# Side-chain changes in a nanobody designed against a Marinobacter antitoxin

Target sequence: MTETRATEELREWAIQEAIALFEGDEMAAMKWMRTAQRGLGNRPPQGLMSTPKGIEKVRTLIGRLEHGVIT

Starting nanobody (VHH) sequence: QLQLQESGPGLVKPSETLSLTCTVSGGSVLEENDDSGWIRQPPGKGLEWIGDIDDEETTNYNPSLENRVTISVDTSKNQFSLKLSSVTAADTAVYYCARFQDDSSSGSTSEVRGQGTLVTVSS

Predicted structure:
Amino acid sequence: MTETRATEELREWAIQEAIALFEGDEMAAMKWMRTAQRGLGNRPPQGLMSTPKGIEKVRTLIGRLEHGVIT
Amino acid sequence: QLQLQESGPGLVKPSETLSLTCTVSGGSVLEENDDSGWIRQPPGKGLEWIGDIDDEETTNYNPSLENRVTISVDTSKNQFSLKLSSVTAADTAVYYCARFQDDSSSGSTSEVRGQGTLVTVSS
């Protein structure tokens, strides 16, 4: 794995945000991360999480879901 | 109107490398806010995202395909490509190239997909 410390920190932050979206349910959050998401063009969040740009896309989706934008 | 067309061999021997090219017309292969990538559908199964490449040529890959995937761009031909190494019968599928288009106003991503090409892995 060839990534910077900043990218690792951003990824962990996104994971914690997903867990918070599911009210602390880590199993549900990780299942969500492996599941194709319509808001990401049917790509699973986990697959986008290797780059800062992909992590930012996932974090944006989590933010929209937390604010009641469910589609 | 953006159009995507797959090309490449329809038959690949086990252990060899599957190699496909997607030709983009009606738009640029590299666009800000868009990713270009590959999806496949094994016979009788659902779609599986393989990976994509962004406008800075940075790649994301499906972890299930690990170290076997390389996606690259040739801007001079307005093309992007897939190489999947060490193939087995499990890699037999219809392969689609795709463009994932982010809409910053909605925060959603839409998908434009080519017609698909069947690649069979067989001895």

The target is an antitoxin Xre/MbcA/ParS-like toxin-binding domain-containing protein from Marinobacter, possibly just one domain of it. Residues are numbered sequentially along each chain, without an antibody numbering scheme. All structures here are modeled, so read every effect on binding as a prediction, not a measurement.

The site runs across loops and helices from target G39 to R64. It presents positive charges at R43, K53, K57 and R64, a largely nonpolar patch at P44, G47 and L48, and hydroxyl groups at S50 and T51.

The nanobody meets target R43, K53 and K57 with aspartates from its three binding loops, CDR1, CDR2 and CDR3. Its framework also takes part: W49 rests against target R43, P44, G47 and L48, and P63 against target Q46 and G47. Each mutant is made from and compared with the working design, meaning the best so far, which is initially the starting sequence.

## 1. D54Y and S106E

Binder D54 in CDR2 forms a salt bridge with target K53, and S106 in CDR3 makes a backbone hydrogen bond to target R64. They become tyrosine and glutamate, respectively.

The mutant ranks worse and is set aside. Its position on the target is too uncertain to describe new contacts. Losing the charge beside K53 may matter, but either change could be responsible.

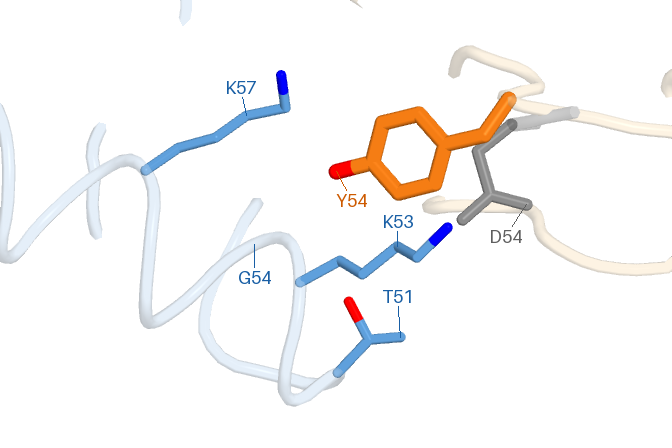
D54Y near target T51, K53 and K57, with the old side chain in gray, the new one in orange and target residues in blue. Each close-up shows one of several predicted models, with close polar atoms joined by dashes; the discussion ignores those that don't recur across predictions.

## 2. F100I and T109N

Both changes fall in CDR3. F100 lies against target R43, while T109 touches target L40 and G41 and shares a backbone-to-backbone hydrogen bond with G39.

The result is a poorer predicted binder, so the starting sequence stays. No reliable arrangement of the complex emerges. Isoleucine lacks the flat ring that can lie along an arginine, a plausible cost that cannot be separated from the effect of asparagine at 109.

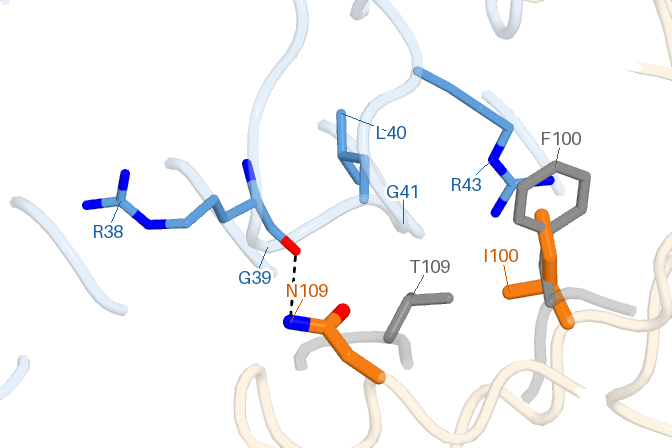
F100I and T109N beside target G39, L40, G41 and R43.

## 3. D35W

D35 in CDR1 forms salt bridges with both target R43 and K57. Here a large, neutral tryptophan takes its place.

The change is predicted to be damaging, and D35 remains. The model cannot place this mutant with confidence. The likely cause is the lost negative charge, the added bulk, or both.

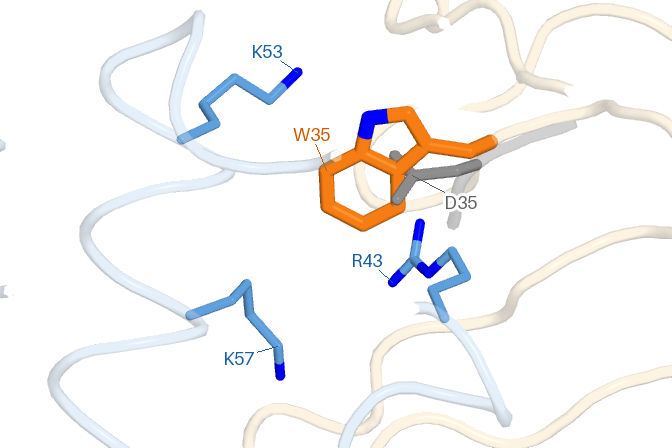
D35W with target R43, K53 and K57.

## 4. D102W and S104P

In CDR3, D102 forms a salt bridge with target K57, while S104 has no consistent contact with the target. They become tryptophan and proline.

This mutant ranks better and becomes the working design. W102 spreads across E56, K57 and T60 on a target helix, whereas P104 still has no regular partner. Elsewhere, the binder's own E56 settles against target K53, binder N60 loses a hydrogen bond to target S50, and binder T109 loses its backbone-to-backbone bond with target G39.

Charged residues have nonpolar stems, and covering them with a broad ring may repay the lost salt bridge. Proline might also stiffen the loop, so the credit belongs to the pair.

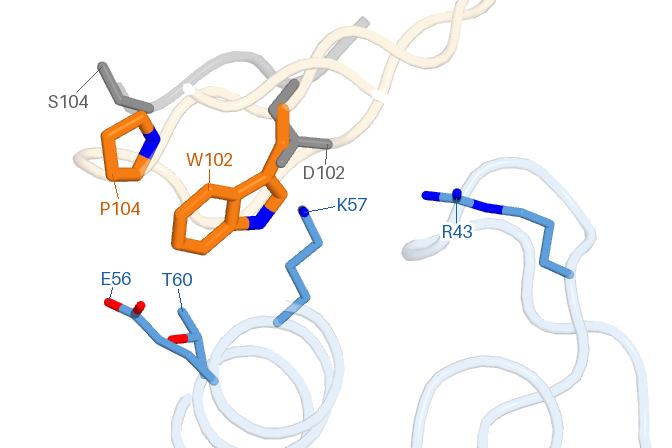
D102W and S104P with target R43, E56, K57 and T60.

## 5. D35G

Glycine removes the side chain of binder D35, which still bridges target R43 and K57.

The mutant ranks worse and is dropped. G35 makes no lasting contact with the target, although binder N60 recovers its hydrogen bond to target S50. Crowding cannot explain a loss with glycine, so the missing carboxylate is the simplest explanation that also covers D35W.

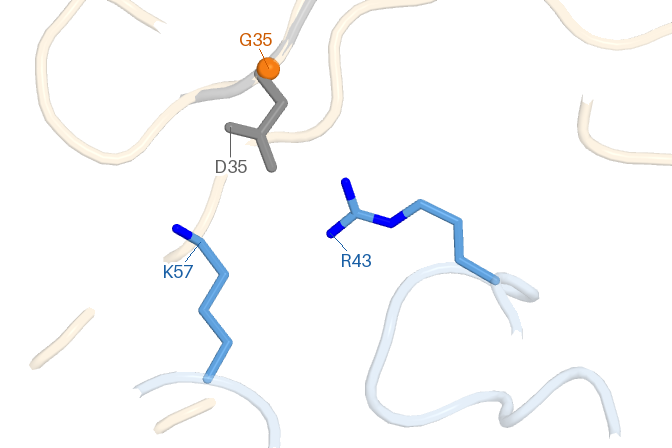
D35G with target R43 and K57.

## 6. N60Q and W102D

N60 in CDR2, now resting against target G47 and L48, is lengthened to glutamine. Binder W102, which covers target E56, K57 and T60, returns to aspartate.

The pair is predicted to be tolerated, ranking about level, and the working design is unchanged. Q60 touches target L48 and hydrogen-bonds to T51, while D102 lies against target K57 and restores that salt bridge. Binder D54 regains its salt bridge with target K53 and binder G107 adds a backbone hydrogen bond to target R64, but binder E56 no longer packs against K53. The polar gains may offset the missing ring, suggesting that tryptophan is not the only workable residue at 102.

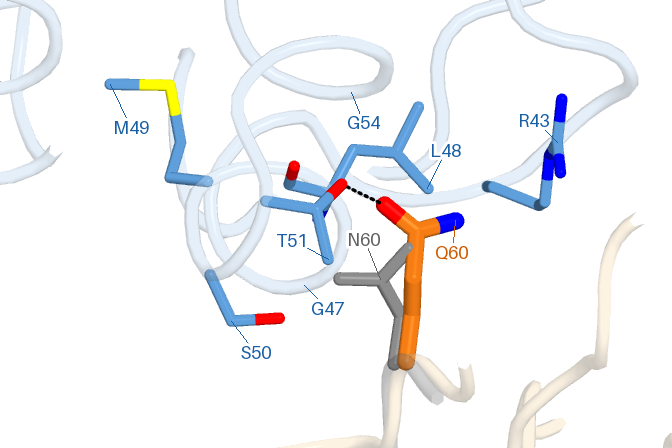
N60Q among target G47, L48, S50 and T51.

## 7. T109V

Binder T109 hydrogen-bonds to the backbone of target G39 and touches L40 and G41. Valine has nearly the same shape, with a methyl group in place of the hydroxyl.

The ranking hardly moves, and threonine is kept. V109 sits against target G39 and L40, while hydrogen bonds appear from binder N60 to target S50 and from the binder G107 backbone to target R64. The hydroxyl seems dispensable when the branched shape is preserved.

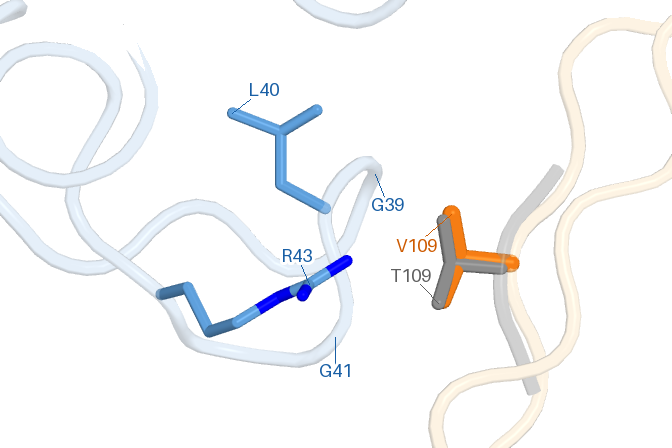
T109V beside target G39, L40 and G41.

## 8. D35Y and E56L

Two binder acids become neutral. D35 pairs with target R43 and K57, and E56 in CDR2 both lies against target K53 and forms a salt bridge with it.

This is a far poorer predicted binder, and neither change is kept. Its placement is unreliable, so the new contacts are unknown. Withdrawing two negative charges from a positive surface probably explains the large drop, though each change's share is unclear.

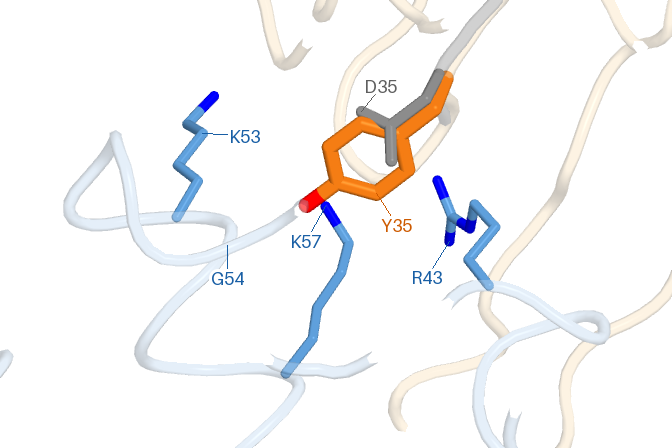
D35Y near target R43, K53 and K57, with the mutant laid onto the earlier design's pose.

## 9. S36W and F100W

Tryptophan replaces both S36 in CDR1, which has no regular target partner, and F100 in CDR3, which leans on target R43.

Together the changes are predicted to be advantageous, and both enter the working design. W100 keeps the contact with R43, reaches target G41 and hydrogen-bonds to its backbone. W36 makes no consistent target contact. The backbone hydrogen bond to target R64 shifts from binder S106 to G107, and packing is lost between binder E56 and target K53 and between binder T109 and target G41.

Tryptophan offers a wider ring than phenylalanine and an NH donor, which plausibly suits an arginine next to exposed backbone. An indirect contribution from W36 remains possible.

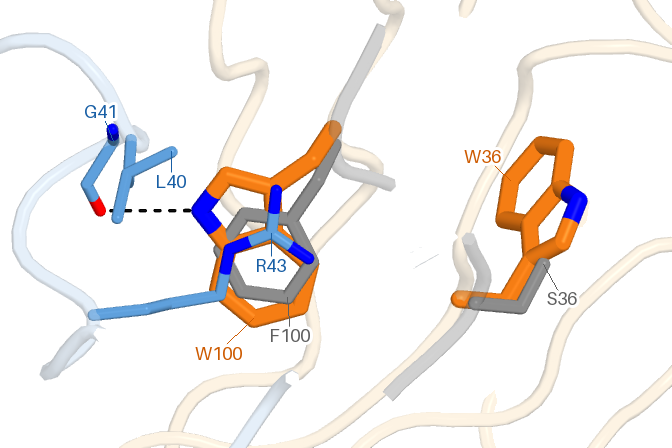
F100W and S36W with target L40, G41 and R43.

## 10. E56D and T109V

Binder E56, salt-bridged to target K53, is shortened to aspartate. Binder T109, which touches target L40 and hydrogen-bonds to the G39 backbone, becomes valine.

The mutant ranks about the same and is not carried forward. D56 maintains the salt bridge, V109 stays against L40, and binder S106 regains its backbone bond to target R64. Preserving charge at one position and shape at the other appears to be enough.

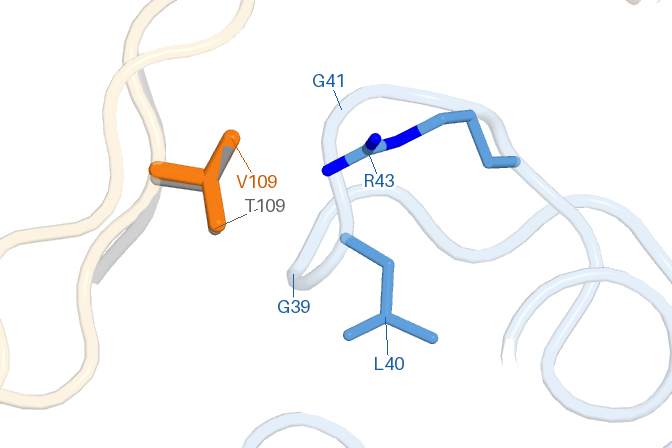
T109V with target G39, L40, G41 and R43.

## 11. N60G and Y61N

In CDR2, N60 rests against target L48, and its neighbor Y61 only grazes target G47. They become glycine and asparagine.

The combination is predicted to be damaging, so the working design stands. G60 just brushes target G47 and S50, and N61 remains marginal at G47. Backbone hydrogen bonds gained from binder T59 to target S50 and from binder S106 to target R64 do not make up the difference. Lost packing at L48 may be the cost, or removing the tyrosine may unsettle the nanobody itself.

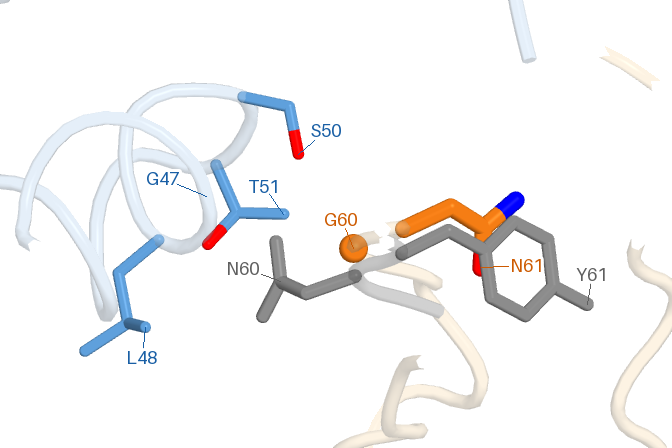
N60G and Y61N near target G47, L48, S50 and T51.

## 12. T58G

T58 in CDR2 sits against target T51. Glycine takes that side chain away.

The mutant is a better predicted binder and becomes the working design. G58 scarcely reaches T51, but binder N60 now hydrogen-bonds to target T51 and the S50 backbone, and binder E56 again packs against target K53. Since the gains appear at nearby residues, the extra room or backbone freedom of glycine probably lets CDR2 seat more favorably.

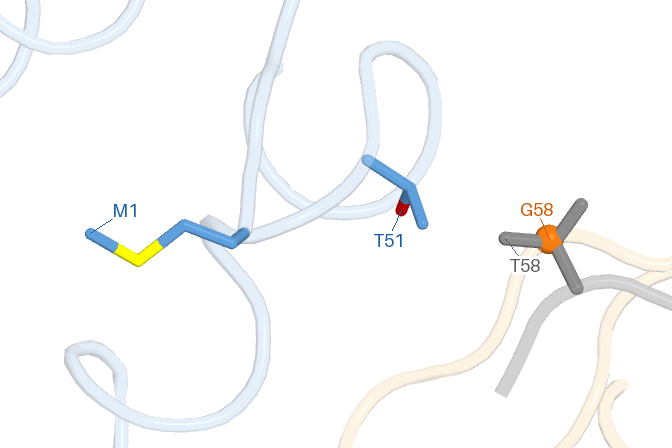
T58G with target M1 and T51.

## 13. D35Q and D54Y

Binder D35, the partner of target R43 and K57, becomes glutamine. Binder D54, now in only glancing contact with target T51 and K53, becomes tyrosine.

The mutant ranks far worse and is discarded, with no dependable model of its interface. Glutamine can form hydrogen bonds but not salt bridges, so the result fits a need for charge at 35, although Y54 may add to the loss.

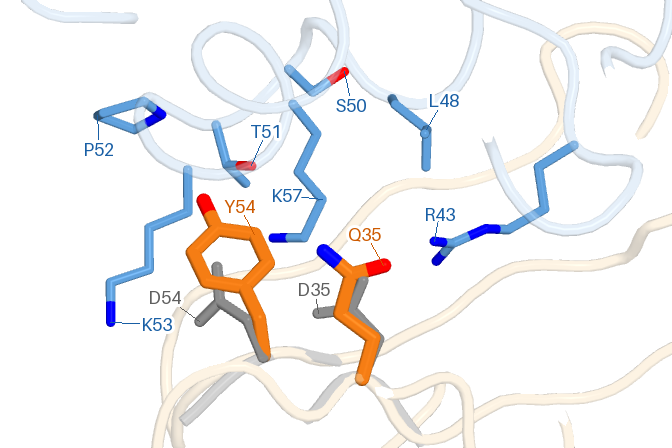
D35Q and D54Y near target R43, T51, K53 and K57, with the mutant overlaid on the earlier design's pose.

## 14. D35Y and N60D

Tyrosine replaces binder D35 between target R43 and K57. Aspartate replaces binder N60, which touches target L48 and hydrogen-bonds to T51 and the S50 backbone.

These changes are predicted to be severely damaging, and the working design stays. The mutant finds no well-defined position on the target. Its net charge is unchanged, which suggests that the location of an acid matters, though tyrosine's bulk or the loss of asparagine's hydrogen-bond donor could also contribute.

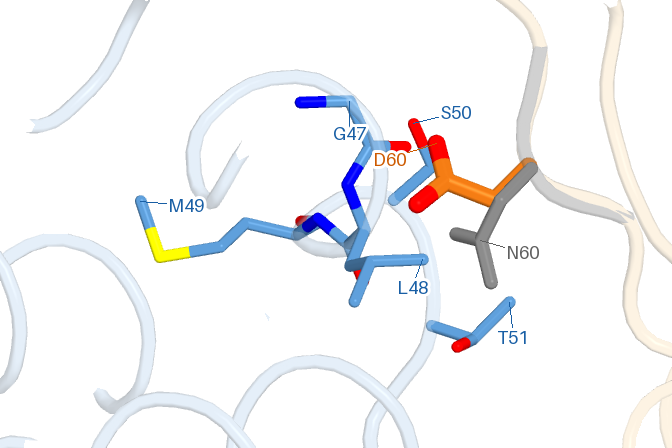
N60D near target L48, S50 and T51, with the mutant superimposed on the earlier design's pose.

## 15. D54Y and G58L

Two CDR2 residues grow larger. D54 lightly touches target T51 and K53, and G58 skims T51.

The mutant ranks much worse, so both positions stay as they were. Y54 does lie against target K53, but binder D55 loses its salt bridge to that lysine and binder E56 loses its packing there. L58 still hardly meets T51, and binder S106 loses its backbone bond to target R64. Added bulk may displace the loop's acids. That would fit both the benefit of T58G and the other losses involving D54Y, although D54Y is never tested alone.

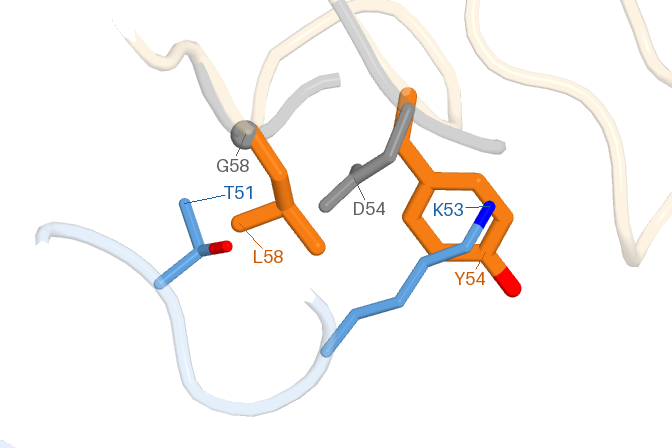
D54Y and G58L beside target T51 and K53.

## 16. S106N and G107Y

S106 and G107 in CDR3 each make a backbone hydrogen bond to target R64. They become asparagine and tyrosine.

The outcome is a poorer predicted binder, and the changes are not adopted. Y107 keeps its backbone bond and lies across target T60 and R64, but N106 has no stable contact. Binder T109 gains contact with target G41, while binder W102 loses contact with target E56. The new ring may shift CDR3 at the expense of existing interactions, though S106N could equally be at fault.

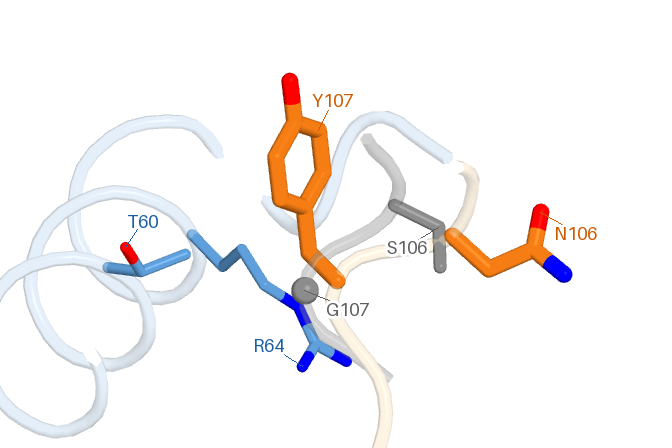
S106N and G107Y with target T60 and R64.

## The resulting design and what the target favors

The best design overall carries S36W, T58G, F100W, D102W and S104P, from mutants 4, 9 and 12. It ranks far better than the start, and its interface is predicted with confidence.

Final sequence: QLQLQESGPGLVKPSETLSLTCTVSGGSVLEENDDWGWIRQPPGKGLEWIGDIDDEEGTNYNPSLENRVTISVDTSKNQFSLKLSSVTAADTAVYYCARWQWDPSSGSTSEVRGQGTLVTVSS

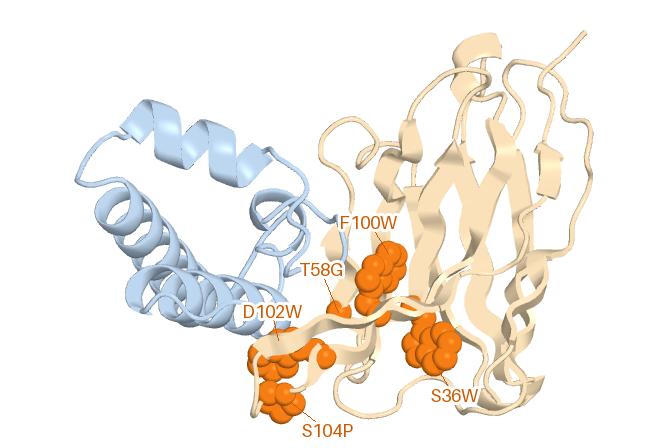
The whole final complex, with the target in pale blue, the binder in pale orange and side chains that differ from the start as orange spheres.

The predictions favor a binder that places acids against this target's positive charges. The clearest case is binder D35, between target R43 and K57, since every mutant that replaces it ranks worse. Binder D52 also pairs with R43, while binder D55 and E56 meet target K53, and aspartate appears to serve at 56 too.

Around these charges, the models favor broad aromatic side chains: binder W100 against target G41 and R43, and W102 across target E56, K57 and T60. Each arrives with a companion change, and aspartate at 102 is tolerated alongside Q60. Framework residues W49 and P63 cover the area around target Q46 to L48, though neither is varied.

Elsewhere in the binder, the predictions favor glycine at 58, a neutral amide at 60 facing target L48, S50 and T51, and threonine or valine at 109 beside target L40. They also support keeping the small S106 and G107, whose backbones meet target R64. They argue against removing the charge at 35 and, less directly, against adding bulk at 54, 58 or 107 or giving up the ring at 100.